# Side-chain swaps in an antibody Fv against a Silvanigrella DUF4440 protein

A phenylalanine on a strand, with lysines close by, marked the binding site on the target, a DUF4440 domain-containing protein from Silvanigrella. The site also took in a serine-bearing loop and a largely nonpolar patch beside a glutamate. Every structure and binding outcome described here was computed, and none came from experiment.

Target sequence: MTENLKLIEHIKGLEERLLQPFVRCSKKELETLLAEEFIEYASSGHIFNKLEIINALLEEVEVHYKLEKFNINKMSEEIILANYVAVKNDKFYSLRTSIWKYINDKWQIIFHQGTNCSR

Starting Fv: VH: EVQLVQSGAEVKKPGSSVKVSCKASGYTFTLYFMNWVRQAPGQGLEWMGEIYPDDGETFYAQKFQGRVTITADKSTSTAYMELSSLRSEDTAVYYCARREEGDYSENYFDYWGQGTTVTVSS VL: DIQMTQSPSSLSASVGDRVTITCRISENIRRALAWYQQKPGKAPKLLIYAASILQDGVPSRFSGSGSGTDFTLTISSLQPEDFATYYCQHRYNGPFTFGQGTKLEIK

The predicted pose of the binder on its target:
Amino acid sequence: MTENLKLIEHIKGLEERLLQPFVRCSKKELETLLAEEFIEYASSGHIFNKLEIINALLEEVEVHYKLEKFNINKMSEEIILANYVAVKNDKFYSLRTSIWKYINDKWQIIFHQGTNCSR
Amino acid sequence: EVQLVQSGAEVKKPGSSVKVSCKASGYTFTLYFMNWVRQAPGQGLEWMGEIYPDDGETFYAQKFQGRVTITADKSTSTAYMELSSLRSEDTAVYYCARREEGDYSENYFDYWGQGTTVTVSS
Amino acid sequence: DIQMTQSPSSLSASVGDRVTITCRISENIRRALAWYQQKPGKAPKLLIYAASILQDGVPSRFSGSGSGTDFTLTISSLQPEDFATYYCQHRYNGPFTFGQGTKLEIK
């Protein structure tokens, strides 16, 4: 597997972890993945910082996501742009954009945006 | 600007049916749930059901199951609620109300229609 | 079945007063509670969702707090336009349920 394919697989794995019910309800797991400056423009139209997103996720009713059309652009050695389609509960489609940054020997998400769309 | 505009007041006899419309504008109709909530005179709010206009899937409160039919016309951005076998206790103001579909904040109604008064009397 | 009880059922207050309205739920709903204002002859208006988040365009004198089973709506300095009926609302396993309402009247 090429270095670029390994990076794609790694970032996709991190996105998938953020979408797992177990991770979404774990403050410890979320602290590992979310950068301190994390901002989300949620598909609902709300803006969340790190603390607010952790609180929102800890109170979330269980949801299931599937990723489609996952793609990355390597903006630098330390910054990755990810784009994909998320399918919530086999029904609700959204376009997703994430920015991952290499910080303190690990990748953390610094930005996420969702935009609801039709299939 | 989001707007929900409902059809006018109705006077109906017991045993008949009523169909109320709710025309939406200012947003993408198919990406939000449309809900129906009623309020009898001097009473509180009572949820009746909802539809997701994109696929027409509906969910009804148990109390109204079998008497209520909620539909949506994507081409006109209009939702409808039909209540059959009307009784005097169905006299109420009927509201349409929008619910967001999205992450984290999906359990509230952010925009409401002006209401439609339905009076059931002989 | 979820039981929602608002207290008080009615309340008389003066302009400038601080008022608190409560909503008690029979099960732990974490922060999944909304508050609405309804004036006579008008549709309800969303004030607060997720227990404490102020809807855009709602005056900052309104605030919400609580988690679990007990929630409050607070108006820090009552204005003439705040005399209305207030409803809490929750969704549990599909259905939406409203509290019975609290009527806030001018003293």
């Amino acid at each position: 597997m090429t270095e670029n394919l390994k990076l794609i697989e790694h970032i996709k794995g991190l996105e998938e972890r953020l979408l797992q019910p177990f991770v979404r309800c774990s403050k410890k797991e979320l602290e590992t993945l979310l950068a301190e400056e994390f901002i989300e423009y949620a598909s609902s139209g709300h803006i969340f910082n790190k603390l607010e997103i952790i609180n929102a996720l800890l109170e979330e009713v269980e949801v299931h996501y599937k990723l489609e059309k996952f793609n990355i652009n390597k903006m630098s050695e330390e910054i990755i742009l990810a784009n994909y389609v998320a399918v919530k509960n086999d029904k609700f489609y959204s376009l997703r954009t994430s920015i991952w940054k290499y910080i303190n020997d690990k990748w953390q998400i610094i930005f996420h945006q969702g935009t609801n769309c039709s299939r | 600007e989001v707007q929900l505009v409902q059809s006018g007041a109705e006077v109906k006899k017991p045993g008949s049916s009523v169909k109320v419309s709710c025309k939406a504008s200012g947003y993408t109709f198919t990406l939000y749930f449309m809900n129906w909530v009623r309020q009898a005179p001097g009473q509180g709010l009572e949820w009746m059901g909802e539809i997701y206009p994109d696929d027409g899937e509906t969910f009804y409160a148990q109390k109204f199951q079998g008497r209520v039919t909620i539909t949506a016309d994507k081409s006109t951005s209009t939702a409808y609620m039909e209540l059959s076998s009307l009784r005097s206790e169905d006299t109420a103001v009927y509201y349409c109300a929008r619910r967001e579909e999205g992450d984290y904040s999906e359990n509230y109604f952010d925009y409401w229609g002006q209401g439609t008064t339905v009076t059931v009397s002989s | 079945d979820i039981q929602m009880t608002q207290s008080p059922s009615s309340l008389s207050a003066s302009v400038g007063d601080r008022v608190t309205i409560t909503c008690r739920i029979s099960e732990n709903i974490r922060r999944a509670l909304a508050w609405y204002q309804q004036k006579p002859g008008k549709a309800p208006k969303l004030l607060i969702y997720a227990a404490s988040i102020l809807q855009d365009g709602v005056p900052s004198r309104f605030s919400g707090s609580g988690s679990g089973t007990d929630f409050t709506l607070t108006i820090s300095s009552l204005q003439p336009e705040d005399f209305a009926t207030y409803y809490c609302q929750h969704r549990y396993n599909g259905p939406f349920t409203f509290g019975q309402g609290t009527k806030l009247e001018i003293k």

H: and L: mark the binder's heavy and light chains, and unprefixed residues belong to the target. Numbering runs sequentially along each chain and follows no antibody scheme. Each variant was made from, and compared with, the template, the best design up to that point.

## CDR-H2 at Lys91 and Phe92

H:Tyr52Asp replaced a ring that lay against Lys91 and Phe92. The predicted outcome was a large decline in binding. No reliable pose emerged, and the template was retained. A short, charged side chain probably could not cover Phe92 as the ring had.

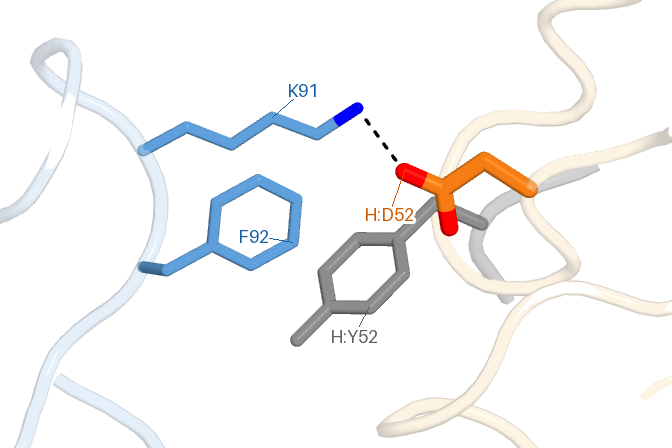
H:Tyr52Asp beside Lys91 and Phe92, with the old side chain in gray, the new one in orange and target residues in blue. In every panel, a dashed line is a polar contact in that particular model; some don't hold up in repeat predictions, and the text doesn't count them.

H:Asp55Asn neutralized a residue that formed a salt bridge with Lys91. The swap improved predicted affinity and entered the template. The asparagine only grazed Lys91, and H:Tyr52 lost contact with that lysine, but H:Asp54 gained a hydrogen bond to Ser118. This new bond may have outweighed the lost ion pair.

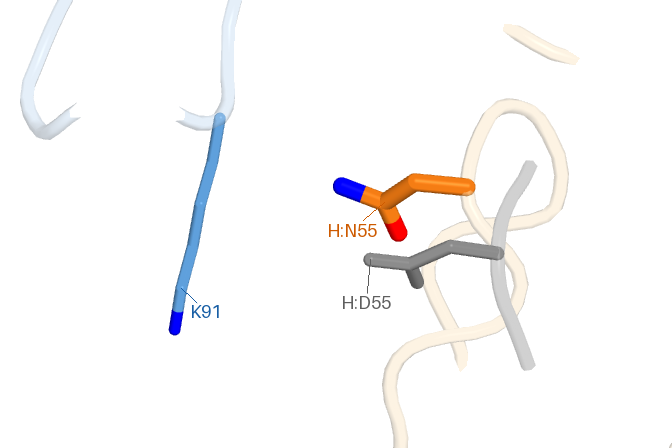
H:Asp55Asn beside Lys91.

## CDR-H3 along the serine loop

H:Gly102Tyr/H:Asn107Tyr changed a glycine that brushed Ser43, Ser44, Lys88 and Asn116, and an asparagine with no lasting target contact. The pair was expected to weaken binding and was dropped. H:Tyr102 rested on Ser43 and Asn116, H:Tyr107 stayed clear of the target, and H:Glu106 gained a salt bridge to Lys88. H:Asp54 lost its hold on Ser118, a possible cost that could not be assigned to either swap.

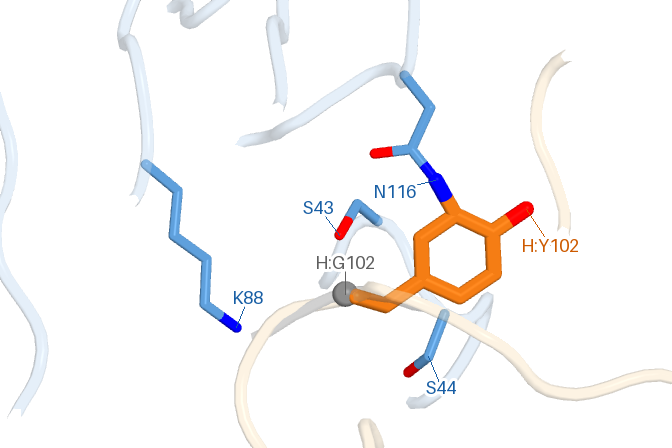
H:Gly102Tyr with Ser43, Ser44, Lys88 and Asn116.

H:Glu100Pro/H:Asn107Tyr replaced a glutamate hydrogen-bonded to His46, along with the same noncontacting asparagine. The modelled outcome was an improvement, and both swaps were carried forward. H:Pro100 and H:Glu106 settled against Ser44, while H:Tyr107 grazed Val61. Proline restricts the backbone and may have steadied the loop, although the variant did not separate the two contributions.

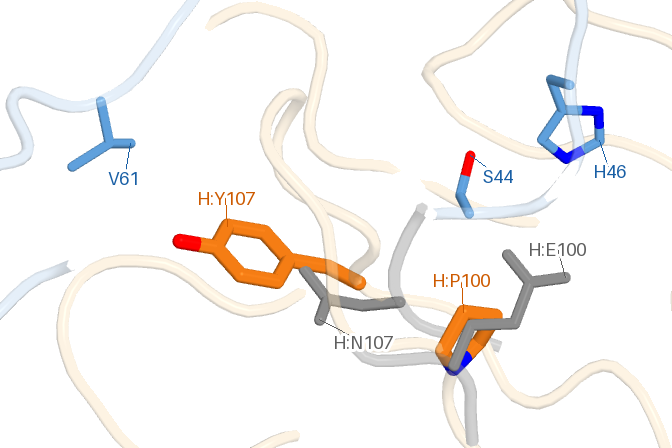
H:Glu100Pro/H:Asn107Tyr with Ser44, His46 and Val61.

## The heavy-chain contacts around Phe92

H:Tyr52Val/H:Glu101Asp shortened two residues that touched Phe92. The glutamate also formed a salt bridge with Lys88 and, through its backbone, a hydrogen bond with Asn116. The pair sharply weakened predicted affinity and was discarded. With no dependable pose, the cause was uncertain: valine lacked the ring, and aspartate kept the charge but had less reach.

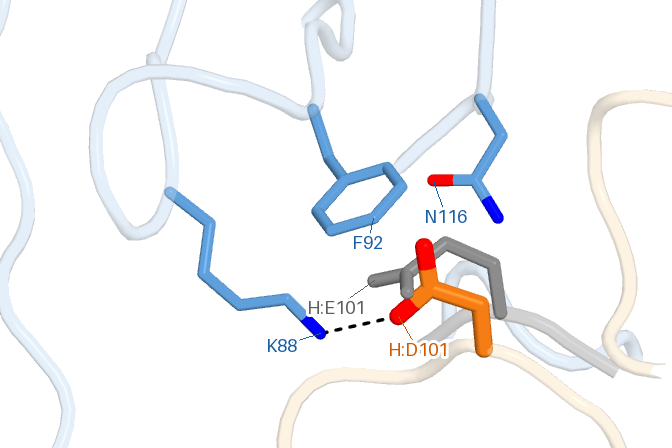
H:Glu101Asp with Lys88, Phe92 and Asn116.

H:Asn55Asp restored the original aspartate where the asparagine had skimmed Lys91. It was expected to leave binding about as it was, so the asparagine stayed. The salt bridge returned, H:Tyr52 regained Lys91 and L:Ile53 met Phe48, but the hydrogen bond from H:Asp54 to Ser118 disappeared. The exchange seemed even in this template, suggesting that position 55 did not need a charge.

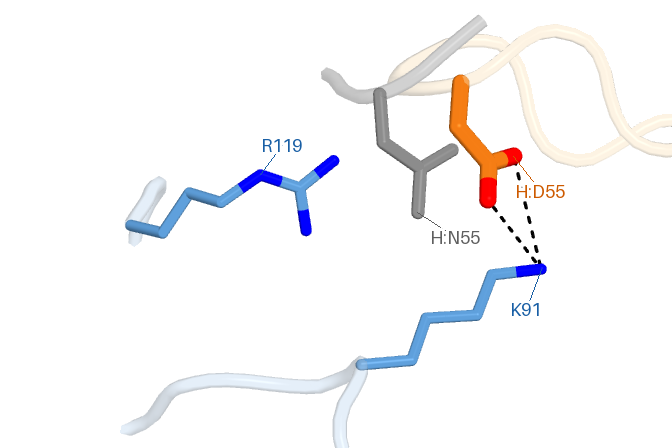
H:Asn55Asp with Lys91 and Arg119.

H:Tyr52Lys put a flexible, positive side chain in place of the ring on Phe92. The computed outcome was a steep decline, and the tyrosine was kept. The lysine still touched Phe92, and new contacts formed with His46 and Phe48 elsewhere, while H:Asp54 lost its bond to Ser118. A thin aliphatic chain was probably a poor substitute for a flat ring, and its charge may have been unwelcome near Lys91.

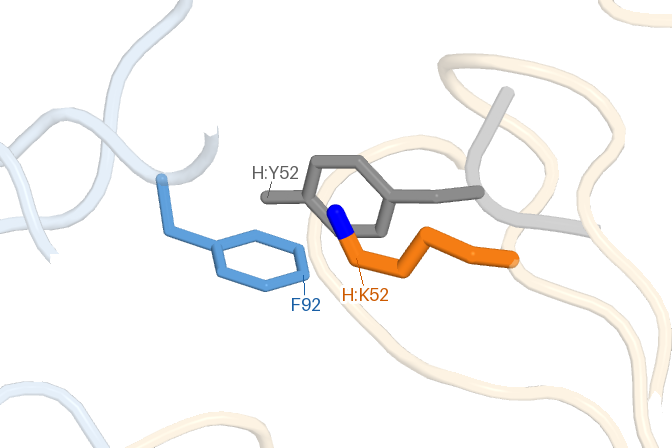
H:Tyr52Lys beside Phe92.

## The serine loop and the light-chain rim

H:Gly102Asp added an acid where the glycine now hydrogen-bonded to Lys88 through its backbone. The swap weakened predicted affinity and was not adopted. The aspartate kept that bond and formed hydrogen bonds with Ser44. H:Glu101 gained a backbone bond to Ser43, and H:Glu106 left Ser44 for Lys88. These polar gains may not have repaid the cost of stripping water from a carboxylate placed between H:Glu101 and H:Asp103.

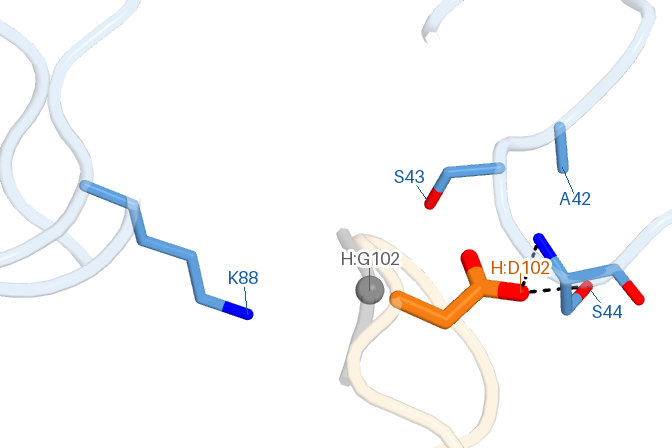
H:Gly102Asp with Ala42, Ser43, Ser44 and Lys88.

L:Arg31Tyr replaced a CDR-L1 arginine that lay against Glu59. It was expected to weaken binding, and the template stood. The tyrosine contacted the target's Asn55 instead. Removing a positive charge beside an acidic residue was a plausible cause.

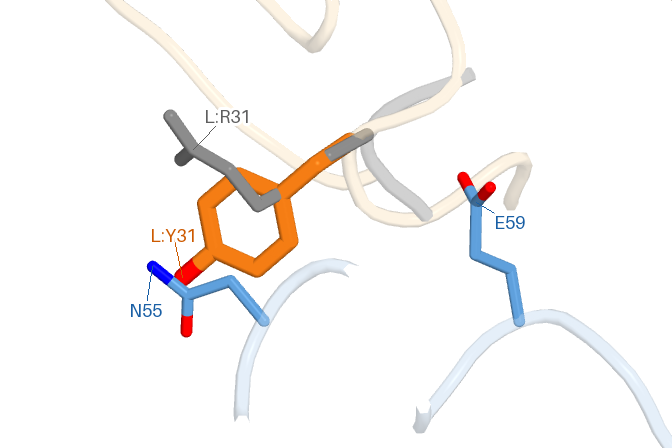
L:Arg31Tyr with the target's Asn55 and Glu59, the old binder being laid onto the new pose.

H:Gly102Tyr, this time alone, replaced the glycine whose backbone bonded to Lys88. The predicted outcome was an improvement, and the variant became the template. The ring lay across Ser43 and Ser44. H:Asp103 gained a backbone bond to Ser43 and a salt bridge to Lys88, and H:Thr30 bonded to Ser118, while H:Tyr108 and L:Tyr49 lost His46 and H:Glu106 lost Ser44. This variant differed from the earlier H:Gly102Tyr/H:Asn107Tyr design only by H:Pro100, so the proline may have shaped the loop to accommodate the ring.

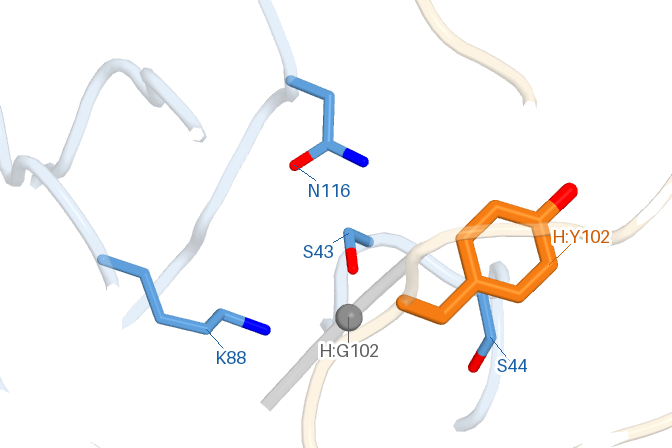
H:Gly102Tyr with Ser43, Ser44, Lys88 and Asn116.

## Lys88 and the surrounding loops

H:Glu101Ser/L:Arg30Leu removed the glutamate that engaged Lys88, Phe92 and Asn116, and an arginine hydrogen-bonded to the Glu59 backbone. The pair greatly weakened predicted affinity and was rejected. The complex could not be modelled with confidence. Serine could not form the salt bridge, nor leucine the side-chain hydrogen bond, and either loss may have mattered.

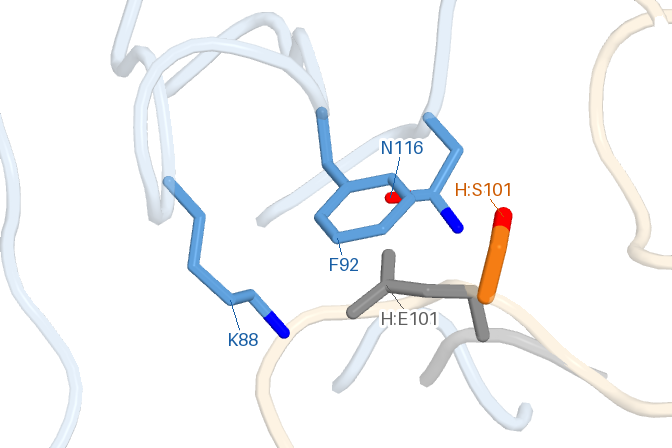
H:Glu101Ser with Lys88, Phe92 and Asn116, the variant being laid onto the earlier design's pose.

H:Met34Ser/L:Phe96Trp changed residues in CDR-H1 and CDR-L3 that made no persistent contact with the target. The pair was expected to improve binding, and both swaps joined the template. Neither new residue engaged the target, although H:Tyr102 gained a backbone bond to Lys88 and H:Thr30 lost its bond to Ser118. The contacts did not explain the gain, which may have come from altered packing beneath the loops.

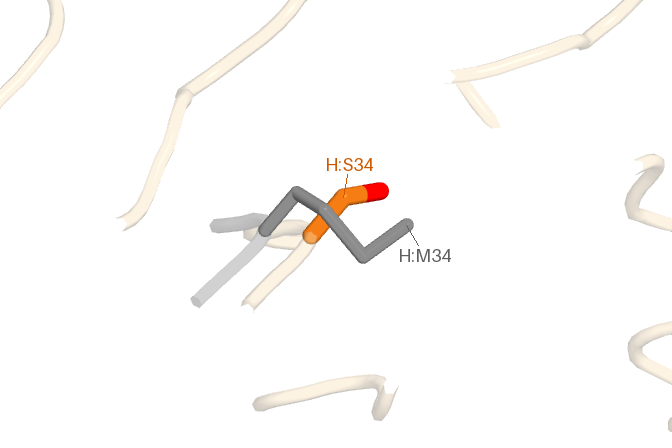
H:Met34Ser, with no target residue close enough to be drawn.

H:Leu31Val/H:Glu101Tyr altered a leucine resting on Asn116 and Cys117, and the glutamate paired with Lys88. The modelled outcome was a decline, and neither swap was kept. The valine preserved the leucine's contacts, and the tyrosine touched Lys88 and Phe92 and retained the backbone bond to Asn116. H:Thr30 regained Ser118, but the salt bridge from position 101 was gone, as were the bonds from H:Tyr102 to Lys88 and from L:Arg30 to Glu59. The missing charge was a likely contributor, though it was not isolated.

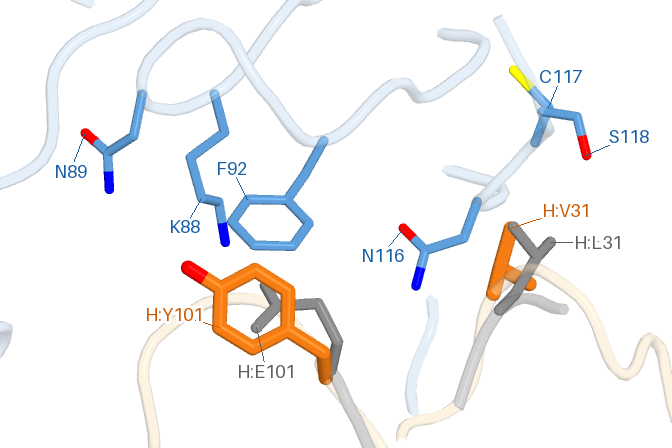
H:Leu31Val/H:Glu101Tyr with Lys88, Asn89, Phe92, Asn116, Cys117 and Ser118.

## The CDR-H3 tip near Glu40

H:Tyr52His/H:Tyr104Gln replaced the ring on Phe92 and another that hydrogen-bonded to Glu40 while nestling among Phe48, Ile53, Ala56 and Leu57. The pair markedly weakened predicted affinity and was set aside. No trustworthy pose was found. Both replacements were smaller and more polar, and probably covered these nonpolar surfaces less well.

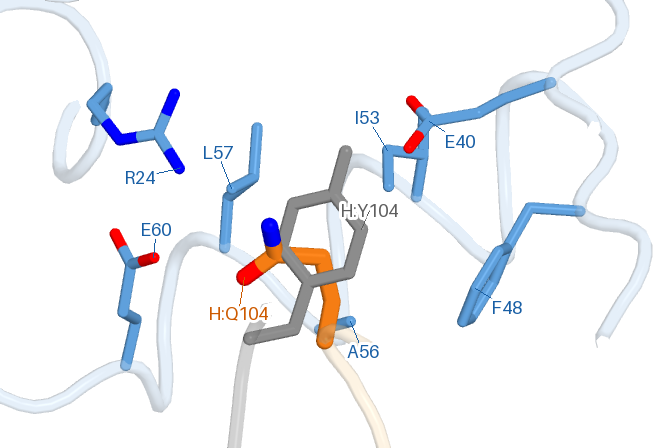
H:Tyr104Gln with Arg24, Glu40, Phe48, Ile53, Ala56, Leu57 and Glu60.

H:Asp103Gly/H:Tyr104Lys changed that same tyrosine at 104 and its neighbor. The aspartate, although close to the like-charged Glu40, formed salt bridges with Lys88 and Arg96, a hydrogen bond with Tyr65 and a backbone bond with Ser43. The pair was expected to weaken binding severely, and the template was unchanged. The pose was unresolved. Glycine presumably gave up the side-chain network, while lysine brought charge to a mostly hydrophobic patch.

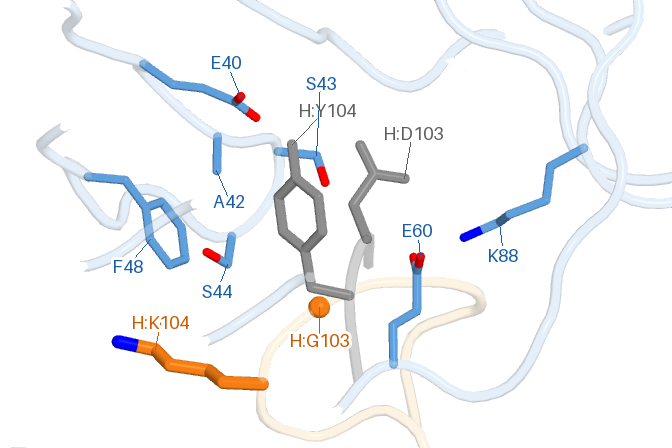
H:Asp103Gly/H:Tyr104Lys with Glu40, Ala42, Ser43, Ser44, Phe48, Glu60 and Lys88, the variant being laid onto the earlier design's pose.

H:Asn55Thr/H:Asp103Lys replaced an asparagine that brushed Lys91 and Arg119, and reversed the charge of the aspartate held by Lys88 and Arg96. The predicted outcome was a large decline, and the variant was dropped. It gave no convincing pose. Repulsion from Lys88 and Arg96 seemed the likelier cause, outweighing any attraction to Glu40, but the threonine was not tested separately.

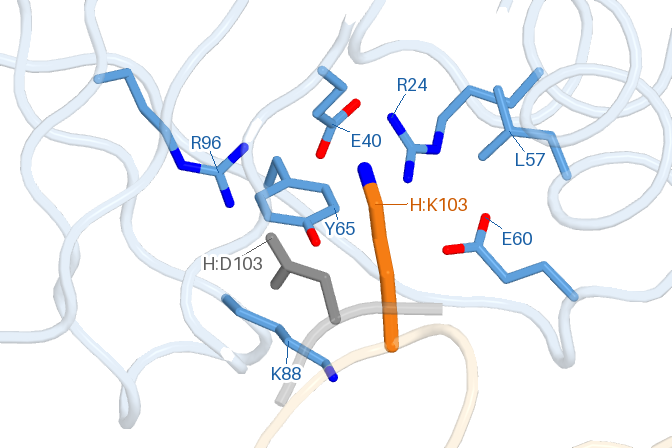
H:Asp103Lys with Arg24, Glu40, Leu57, Glu60, Tyr65, Lys88 and Arg96.

## The interface as a whole

The best design carried H:Met34Ser/H:Asp55Asn/H:Glu100Pro/H:Gly102Tyr/H:Asn107Tyr/L:Phe96Trp. It was predicted to bind far better than the starting Fv, with a confidently modelled interface.

Final Fv: VH: EVQLVQSGAEVKKPGSSVKVSCKASGYTFTLYFSNWVRQAPGQGLEWMGEIYPDNGETFYAQKFQGRVTITADKSTSTAYMELSSLRSEDTAVYYCARRPEYDYSEYYFDYWGQGTTVTVSS VL: DIQMTQSPSSLSASVGDRVTITCRISENIRRALAWYQQKPGKAPKLLIYAASILQDGVPSRFSGSGSGTDFTLTISSLQPEDFATYYCQHRYNGPWTFGQGTKLEIK

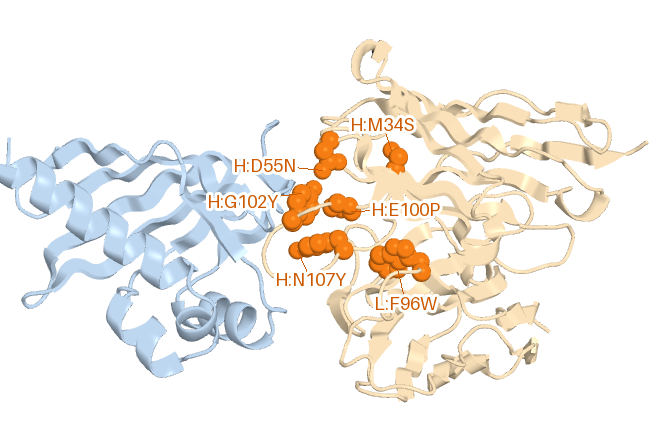
The whole final complex, with the target in pale blue, the binder in pale orange and the side chains that differ from the start as orange spheres.

The predictions favored an interface centered on CDR-H3, with acids at H:Glu101 and H:Asp103 facing Lys88 and Arg96, and H:Tyr104 bonding to Glu40 while covering the patch around Phe48 and Leu57. These three positions were changed only in paired swaps, so their individual weights remained inferred. A tyrosine at H:102 suited Ser43 and Ser44 once H:Pro100 was present.

Around this core, the models favored the ring of H:Tyr52 on Phe92, alongside H:Phe33, and arginines at L:30 and L:31 near Glu59, with the clearer evidence for L:Arg31. H:Leu31 on Asn116 and Cys117, H:Asp54 on Ser118 and H:Glu57 on Lys91 completed the rim, while H:55 accepted either asparagine or aspartate. The predictions argued against replacing the tyrosines at H:52 and H:104 with smaller or charged residues, shortening or removing the acids at H:101 and H:103, or crowding another acid between them.